Engineer: Which surface does the binder cover on this HPt domain-containing protein from Rhodobacterales? The sequences, the target's possibly just one domain, are these.

Target: MAPVERPAMNTAQIETLCCDLGPNAAEDVVCRAMEELAQRLCIIQRQASAGPQEDMHKGLKALAAIADQIGLCTLSRVAHDVMTCIEYGDRVAEAATLARLTRTGERSLTELWDISAFSL

Starting minibinder: MRRRRREILERLKKLMEEDEEEIERFREEIEEAKRGGDGPDIDEYIEEVDALMQHYQILERIYNKLAKRLHK

Predicted complex (target, then binder):
Amino acid sequence: MAPVERPAMNTAQIETLCCDLGPNAAEDVVCRAMEELAQRLCIIQRQASAGPQEDMHKGLKALAAIADQIGLCTLSRVAHDVMTCIEYGDRVAEAATLARLTRTGERSLTELWDISAFSL
Amino acid sequence: MRRRRREILERLKKLMEEDEEEIERFREEIEEAKRGGDGPDIDEYIEEVDALMQHYQILERIYNKLAKRLHK
């Protein structure tokens, strides 16, 4: 039985940010990252339809870096999977994995939003 | 914190409004091309509208999911 993928927050990464920066600054970083992730998810989808693959790959790399910074490990992994599909030229796998990226990104943003609601 | 969440939602809404404006502009271009009776560029405009519609739908899903979780 394969485990069902769950959008996983690495809460240790959020705790590290709070320890390193203080809770107010960490909140600022997380909120800015949420705005950036939402925008990049949409731009990447548009680039997949009409834009150059080089811009899409660069956007995915940036998205993965932001996701790693705030502990969205599953989202980062799926973003790297899309990059791999682009590098191999496998457009069928790319389309399927991009749909997975979008679903994972939306769930990750929702989970991060819920966690930031518990911040005092 | 709630102010920041409202700011995130406002930015998403502005992006959606920009998409709506761009979609409307492309739709007007399509209608003008149809009136001209010669529109080899119509397919390109339709592709742009489809991409913008997909972009809008992703923003809308994110906005609606997050707005439901705003505790106010």

Analyst: The site is mostly helical, spanning parts of the target from Asn24 to Ala50 and from Thr102 to Leu120, and mixes charged and nonpolar side chains. All structures here are modelled, so every effect on binding is a prediction, not a measurement.

Engineer: The first design makes the changes E47K and L66F in the binder's second helix, and K72A at its tail. The start has no reliable placement on the target, so the old residues have no known partners. What happens?

Analyst: The calculation strongly favors it, and it becomes the incumbent, the design to beat. Phe66 rests against the target's Leu109, Thr110 and Trp113, while Lys47 only grazes Ser49 and Ala50, and Ala72 has no lasting contact. An aromatic ring plausibly suits that largely nonpolar patch, but the three changes share the credit.

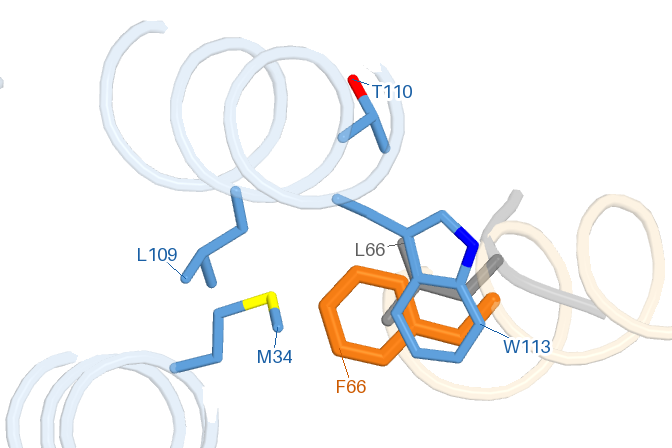
L66F beside the target's Met34, Leu109, Thr110 and Trp113, with the old side chain gray, the new one orange and target residues blue. The close-ups each come from a single predicted structure, whose polar contacts are dashed; some don't hold up in repeat predictions, and the text doesn't count them.

Engineer: What about E22I, H55Y and I62L together? Glu22 forms a salt bridge with the target's Arg46, His55 lies against Cys42 and Arg46, and Ile62 against Ala38, Glu106 and Leu109.

Analyst: That scores far below the incumbent, and the model cannot place the binder with confidence. Removing a charge, enlarging a ring or moving a branch could each spoil the fit, and their effects cannot be separated.

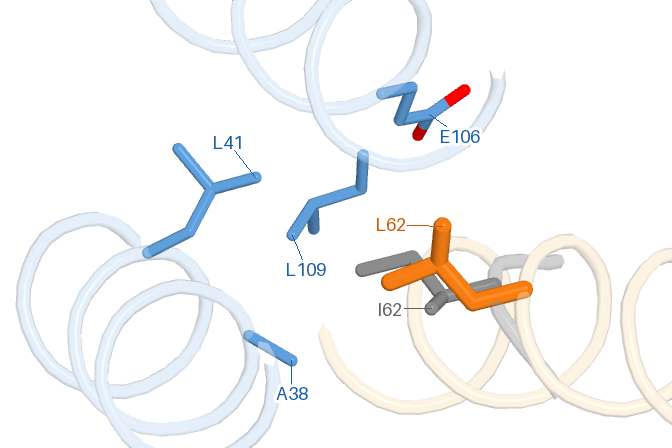
I62L with the target's Ala38, Leu41, Glu106 and Leu109.

Engineer: The binder's Glu48 also pairs with the target's Arg46. How does E48K fare alone?

Analyst: It is predicted to weaken binding greatly, leaving no dependable pose. The likely reason is that attraction to Arg46 turns into repulsion between positive charges.

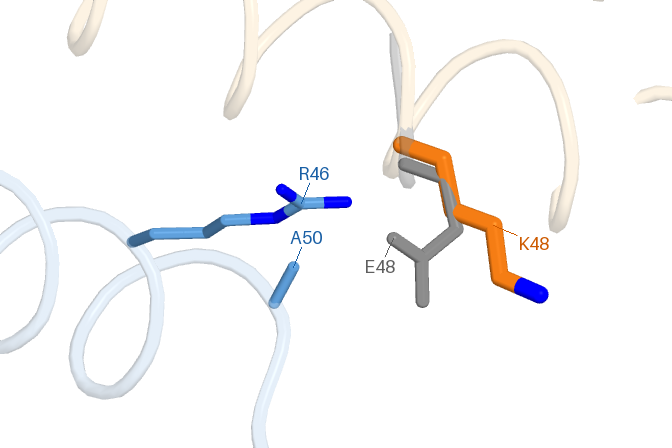
E48K near the target's Arg46 and Ala50.

Engineer: In the binder's first helix, Leu15 leans on the target's Gln39. What does L15H do?

Analyst: The modelled interaction gets much weaker. His15 still touches Gln39 and even hydrogen bonds to it, but the binder's Leu70 loses contact with the target's Trp113. Perhaps the polar ring seats the binder less well than leucine, at a cost the new bond cannot repay.

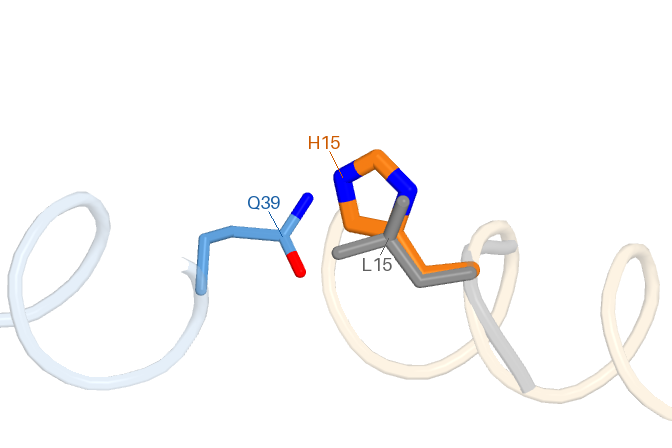
L15H beside the target's Gln39.

Engineer: Consider R11M, L59F and F66L. Arg11 lies against the target's Glu35 and forms a salt bridge with it, Leu59 touches Cys42, and Phe66 covers Leu109, Thr110 and Trp113.

Analyst: The combination is heavily disfavored by the calculation, with no convincing placement. Losing the ring at 66 may matter, but so may the missing charge or the extra bulk near Cys42.

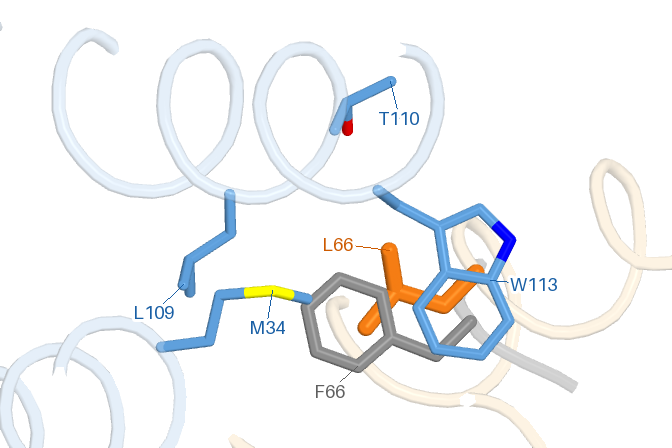
F66L with the target's Met34, Leu109, Thr110 and Trp113.

Engineer: And M1H, R11K and L59M? Met1, at the binder's tip, touches the target's Glu27, while Arg11 pairs with Glu35 and Leu59 meets Cys42.

Analyst: This design falls far below the incumbent in the calculation. His1 hydrogen bonds to Glu27 and touches Leu120, Lys11 keeps the salt bridge but packs less, and Met59 still meets Cys42. The binder's Arg5 shifts a hydrogen bond from the target's Trp113 backbone to that of Ser116. These modest differences do not readily explain the drop.

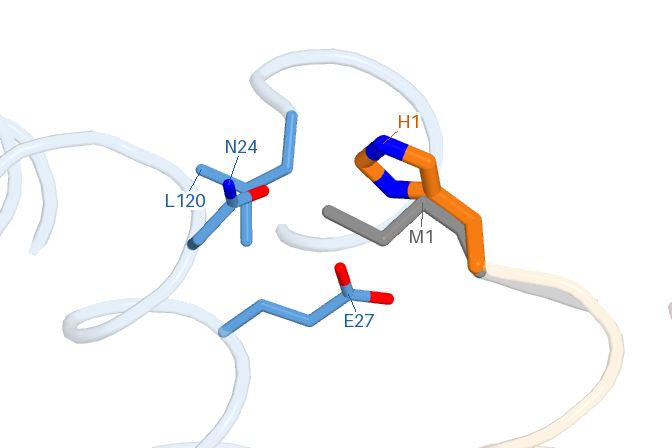
M1H near the target's Asn24, Glu27 and Leu120.

Engineer: The binder's Arg4 rests on the target's Asp28 and forms a salt bridge there. What comes of R4N?

Analyst: Predicted binding weakens sharply. Asn4 hydrogen bonds to Asp28 and touches Cys31, while the binder's Lys65 and Leu70 slip off the target's Thr110 and Trp113. A short, neutral amide probably cannot replace a long, positive side chain at this acidic spot.

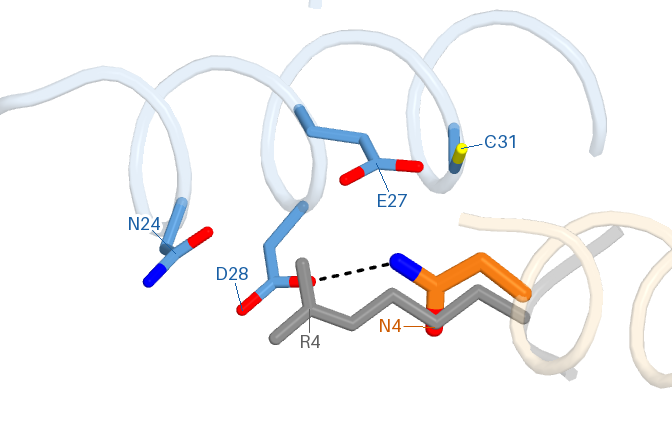
R4N with the target's Asn24, Glu27, Asp28 and Cys31.

Engineer: Ala51, in the binder's second helix, just brushes the target's Arg46, Ser49 and Ala50. How about A51G?

Analyst: It scores above the incumbent and takes its place, so Gly51 carries forward. Glycine brushes the same residues, and the binder's Gln54 now packs against the target's Gln45. Glycine usually destabilizes a helix, but dropping the methyl group may let this one settle closer.

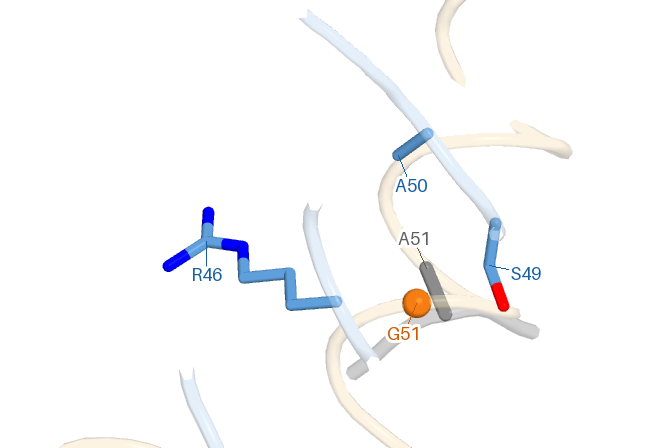
A51G near the target's Arg46, Ser49 and Ala50.

Engineer: Take R5Q, L59I and R69E. Arg5 pairs with the target's Glu27, hydrogen bonds to Ser116 and the Trp113 backbone, and lies against Trp113 and Ala117. Leu59 touches Cys42. Arg69 lies along Thr110, Trp113 and Asp114, forming a salt bridge with the aspartate.

Analyst: The calculation strongly disfavors this, and no trustworthy pose remains. Removing both arginines, with a negative charge now facing Asp114, is a plausible cause, though no single change can be blamed.

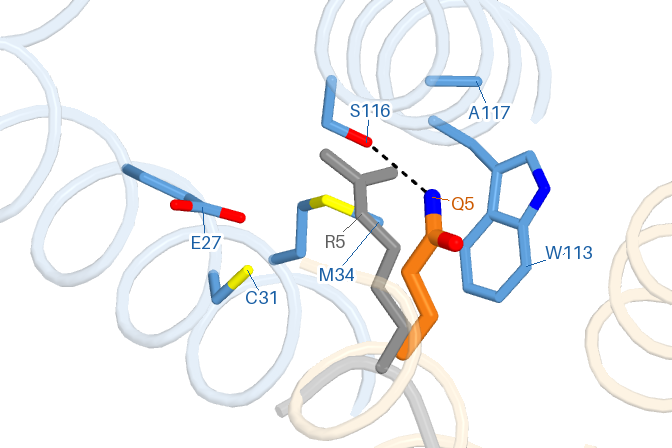
R5Q with the target's Glu27, Cys31, Met34, Trp113, Ser116 and Ala117.

Engineer: What about R5L alone, where arginine links the target's Glu27 to Trp113, Ser116 and Ala117?

Analyst: The modelled interaction becomes far weaker. Leu5 packs against Met34 and Trp113, and the binder's Met1 picks up contacts with Cys31 and Ser116 and a backbone hydrogen bond to Glu27. That apparently cannot replace arginine's salt bridge and hydrogen bonds, which tie both stretches of the target together.

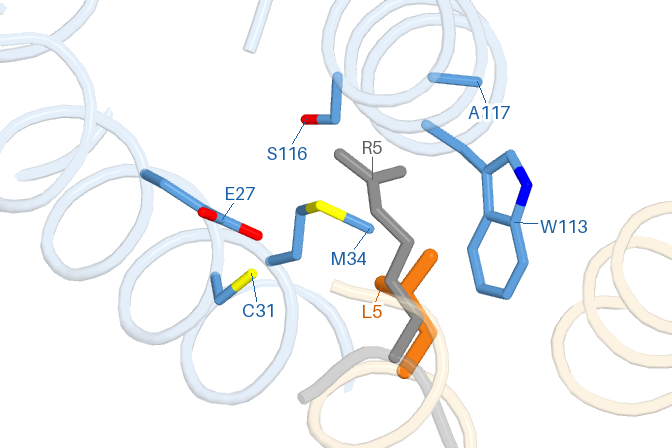
R5L among the target's Glu27, Cys31, Met34, Trp113, Ser116 and Ala117.

Engineer: Arg69 pairs with the target's Asp114 and lies over Thr110 and Trp113. What is the verdict on R69K?

Analyst: It is predicted to weaken binding by a wide margin. Lys69 keeps the salt bridge and the Trp113 contact but leaves Thr110. The binder's Lys65 also comes off Thr110, and its Ile62 off Glu106. Charge alone seems insufficient, and arginine's broad, flat end may help seat the helix.

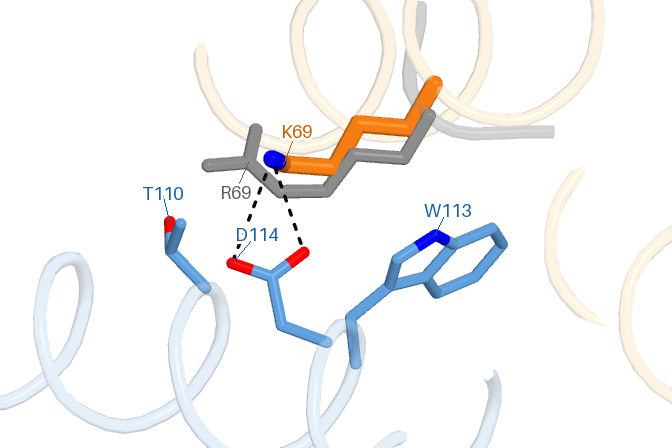
R69K beside the target's Thr110, Trp113 and Asp114.

Engineer: Another design combines R5G, E48Q and R61Q. Arg5 spans the target's Glu27 and the Trp113 region, Glu48 pairs with Arg46, and Arg61 packs and pairs with Glu106.

Analyst: It scores far below the incumbent and has no credible placement. Each change removes a salt bridge partner. Given R5L, losing Arg5 might suffice, so this says little about the other two.

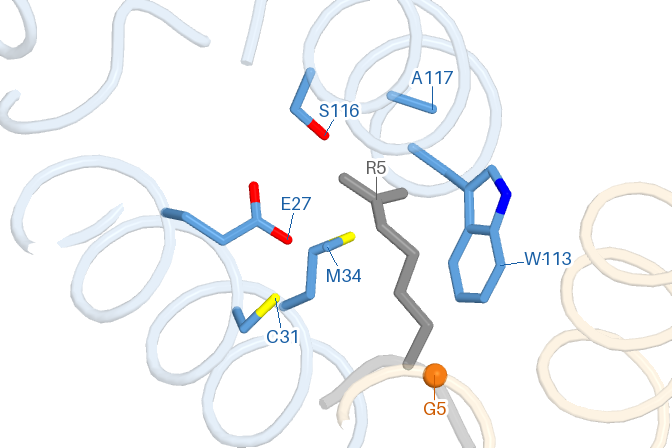
R5G, with the variant laid onto the earlier design's pose, near the target's Glu27, Cys31, Met34, Trp113, Ser116 and Ala117.

Engineer: Back at Arg4, with its salt bridge to the target's Asp28, what does R4K give?

Analyst: Predicted binding is essentially unchanged, and the incumbent stays. Lys4 pairs with both Glu27 and Asp28 and hydrogen bonds to the Asn24 backbone. Alongside R4N, this suggests the position needs a long, positive side chain, and either kind serves.

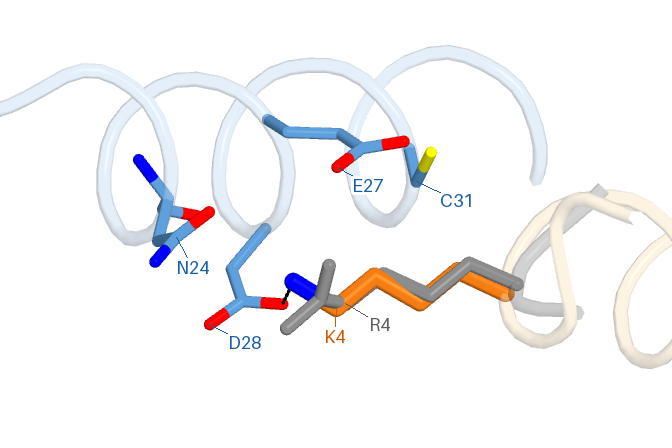
R4K with the target's Asn24, Glu27, Asp28 and Cys31.

Engineer: The binder's Leu52 rests against the target's Arg46. How does L52F compare?

Analyst: It is disfavored by the calculation, though less severely than the other setbacks. Phe52 still meets Arg46, but the binder's Glu22 loses its salt bridge there, and its Gln54 loses both packing and a hydrogen bond with the target's Gln45. This ring may nudge its neighbors out of position.

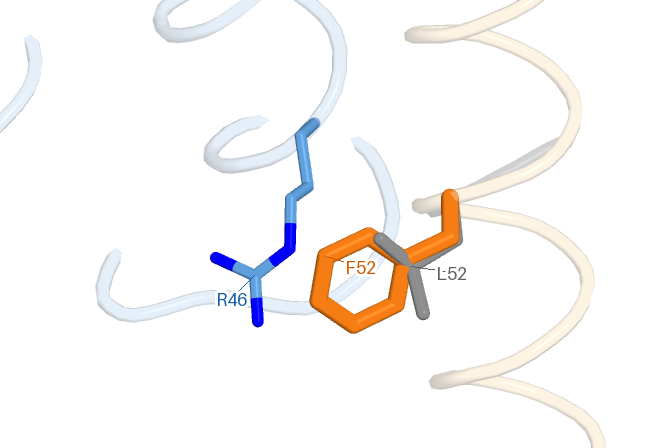
L52F beside the target's Arg46.

Engineer: And L52W, replacing that same leucine against Arg46?

Analyst: It scores about level with the incumbent, which is retained. Trp52 packs against Arg46, the binder's Glu22 and Glu48 both lose their bridges to it, and its Arg4 comes near the target's like-charged Arg32. Bulk alone therefore cannot explain the phenylalanine result. Tryptophan may compensate by covering the arginine and sparing Gln54's contacts, but that is uncertain.

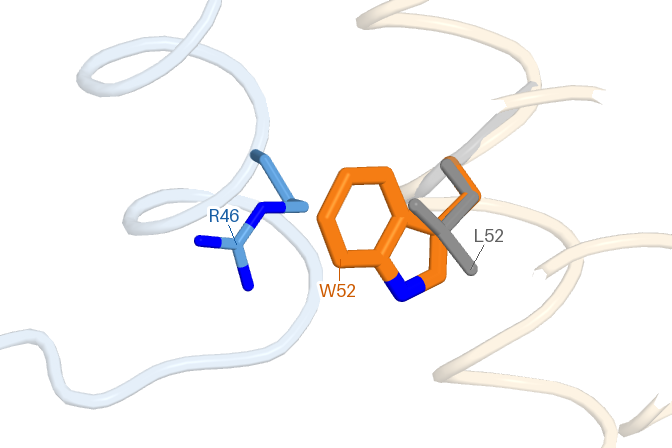
L52W beside the target's Arg46.

Engineer: What of R11E, E22W and F66M? In the incumbent, Arg11 touches the target's Glu35, Glu22 pairs with Arg46, and Phe66 lies on Leu109 and Trp113.

Analyst: The modelled interaction gets much weaker, and the binder's position becomes uncertain. Repulsion from Glu35, a lost salt bridge and a missing ring at 66 could all contribute.

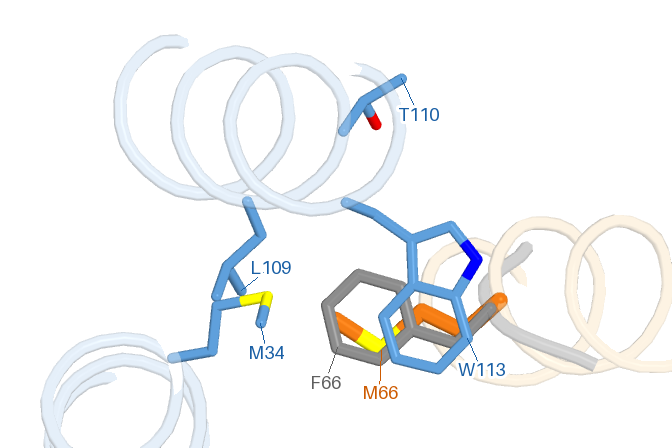
F66M with the target's Met34, Leu109, Thr110 and Trp113.

Engineer: Which design is best overall?

Analyst: The one carrying E47K, A51G, L66F and K72A. It scores far above the start, with a confidently predicted interface.

Final sequence: MRRRRREILERLKKLMEEDEEEIERFREEIEEAKRGGDGPDIDEYIKEVDGLMQHYQILERIYNKFAKRLHA

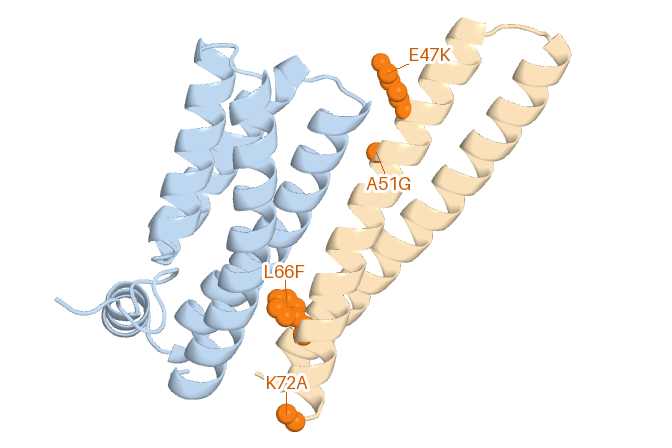
The whole final complex, with the target pale blue, the binder pale orange and side chains that differ from the start as orange spheres.

Engineer: So what does this target want from a binder?

Analyst: The predictions favor positive side chains facing its acidic residues: arginine or lysine at binder position 4 for Asp28, and arginine at 5 and 69, where it pairs with Glu27 and Asp114 respectively and also lies against Trp113. The binder's Arg61 and Lys65 pair with the target's Glu106, though neither is tested alone. Near the target's Arg46, the predictions favor glutamate at 48, glycine at 51, and leucine or tryptophan at 52.

They also favor leucine at 15 against the target's Gln39. The binder's Ile8, His55, Ile58, Leu59, Ile62, Phe66 and Leu70 supply packing from the target's Cys31 and Cys42 across to Leu109 and Trp113, although their individual importance is unresolved. The calculation argues against a positive charge at 48, asparagine at 4, leucine at 5, histidine at 15, phenylalanine at 52 and even the seemingly conservative lysine at 69.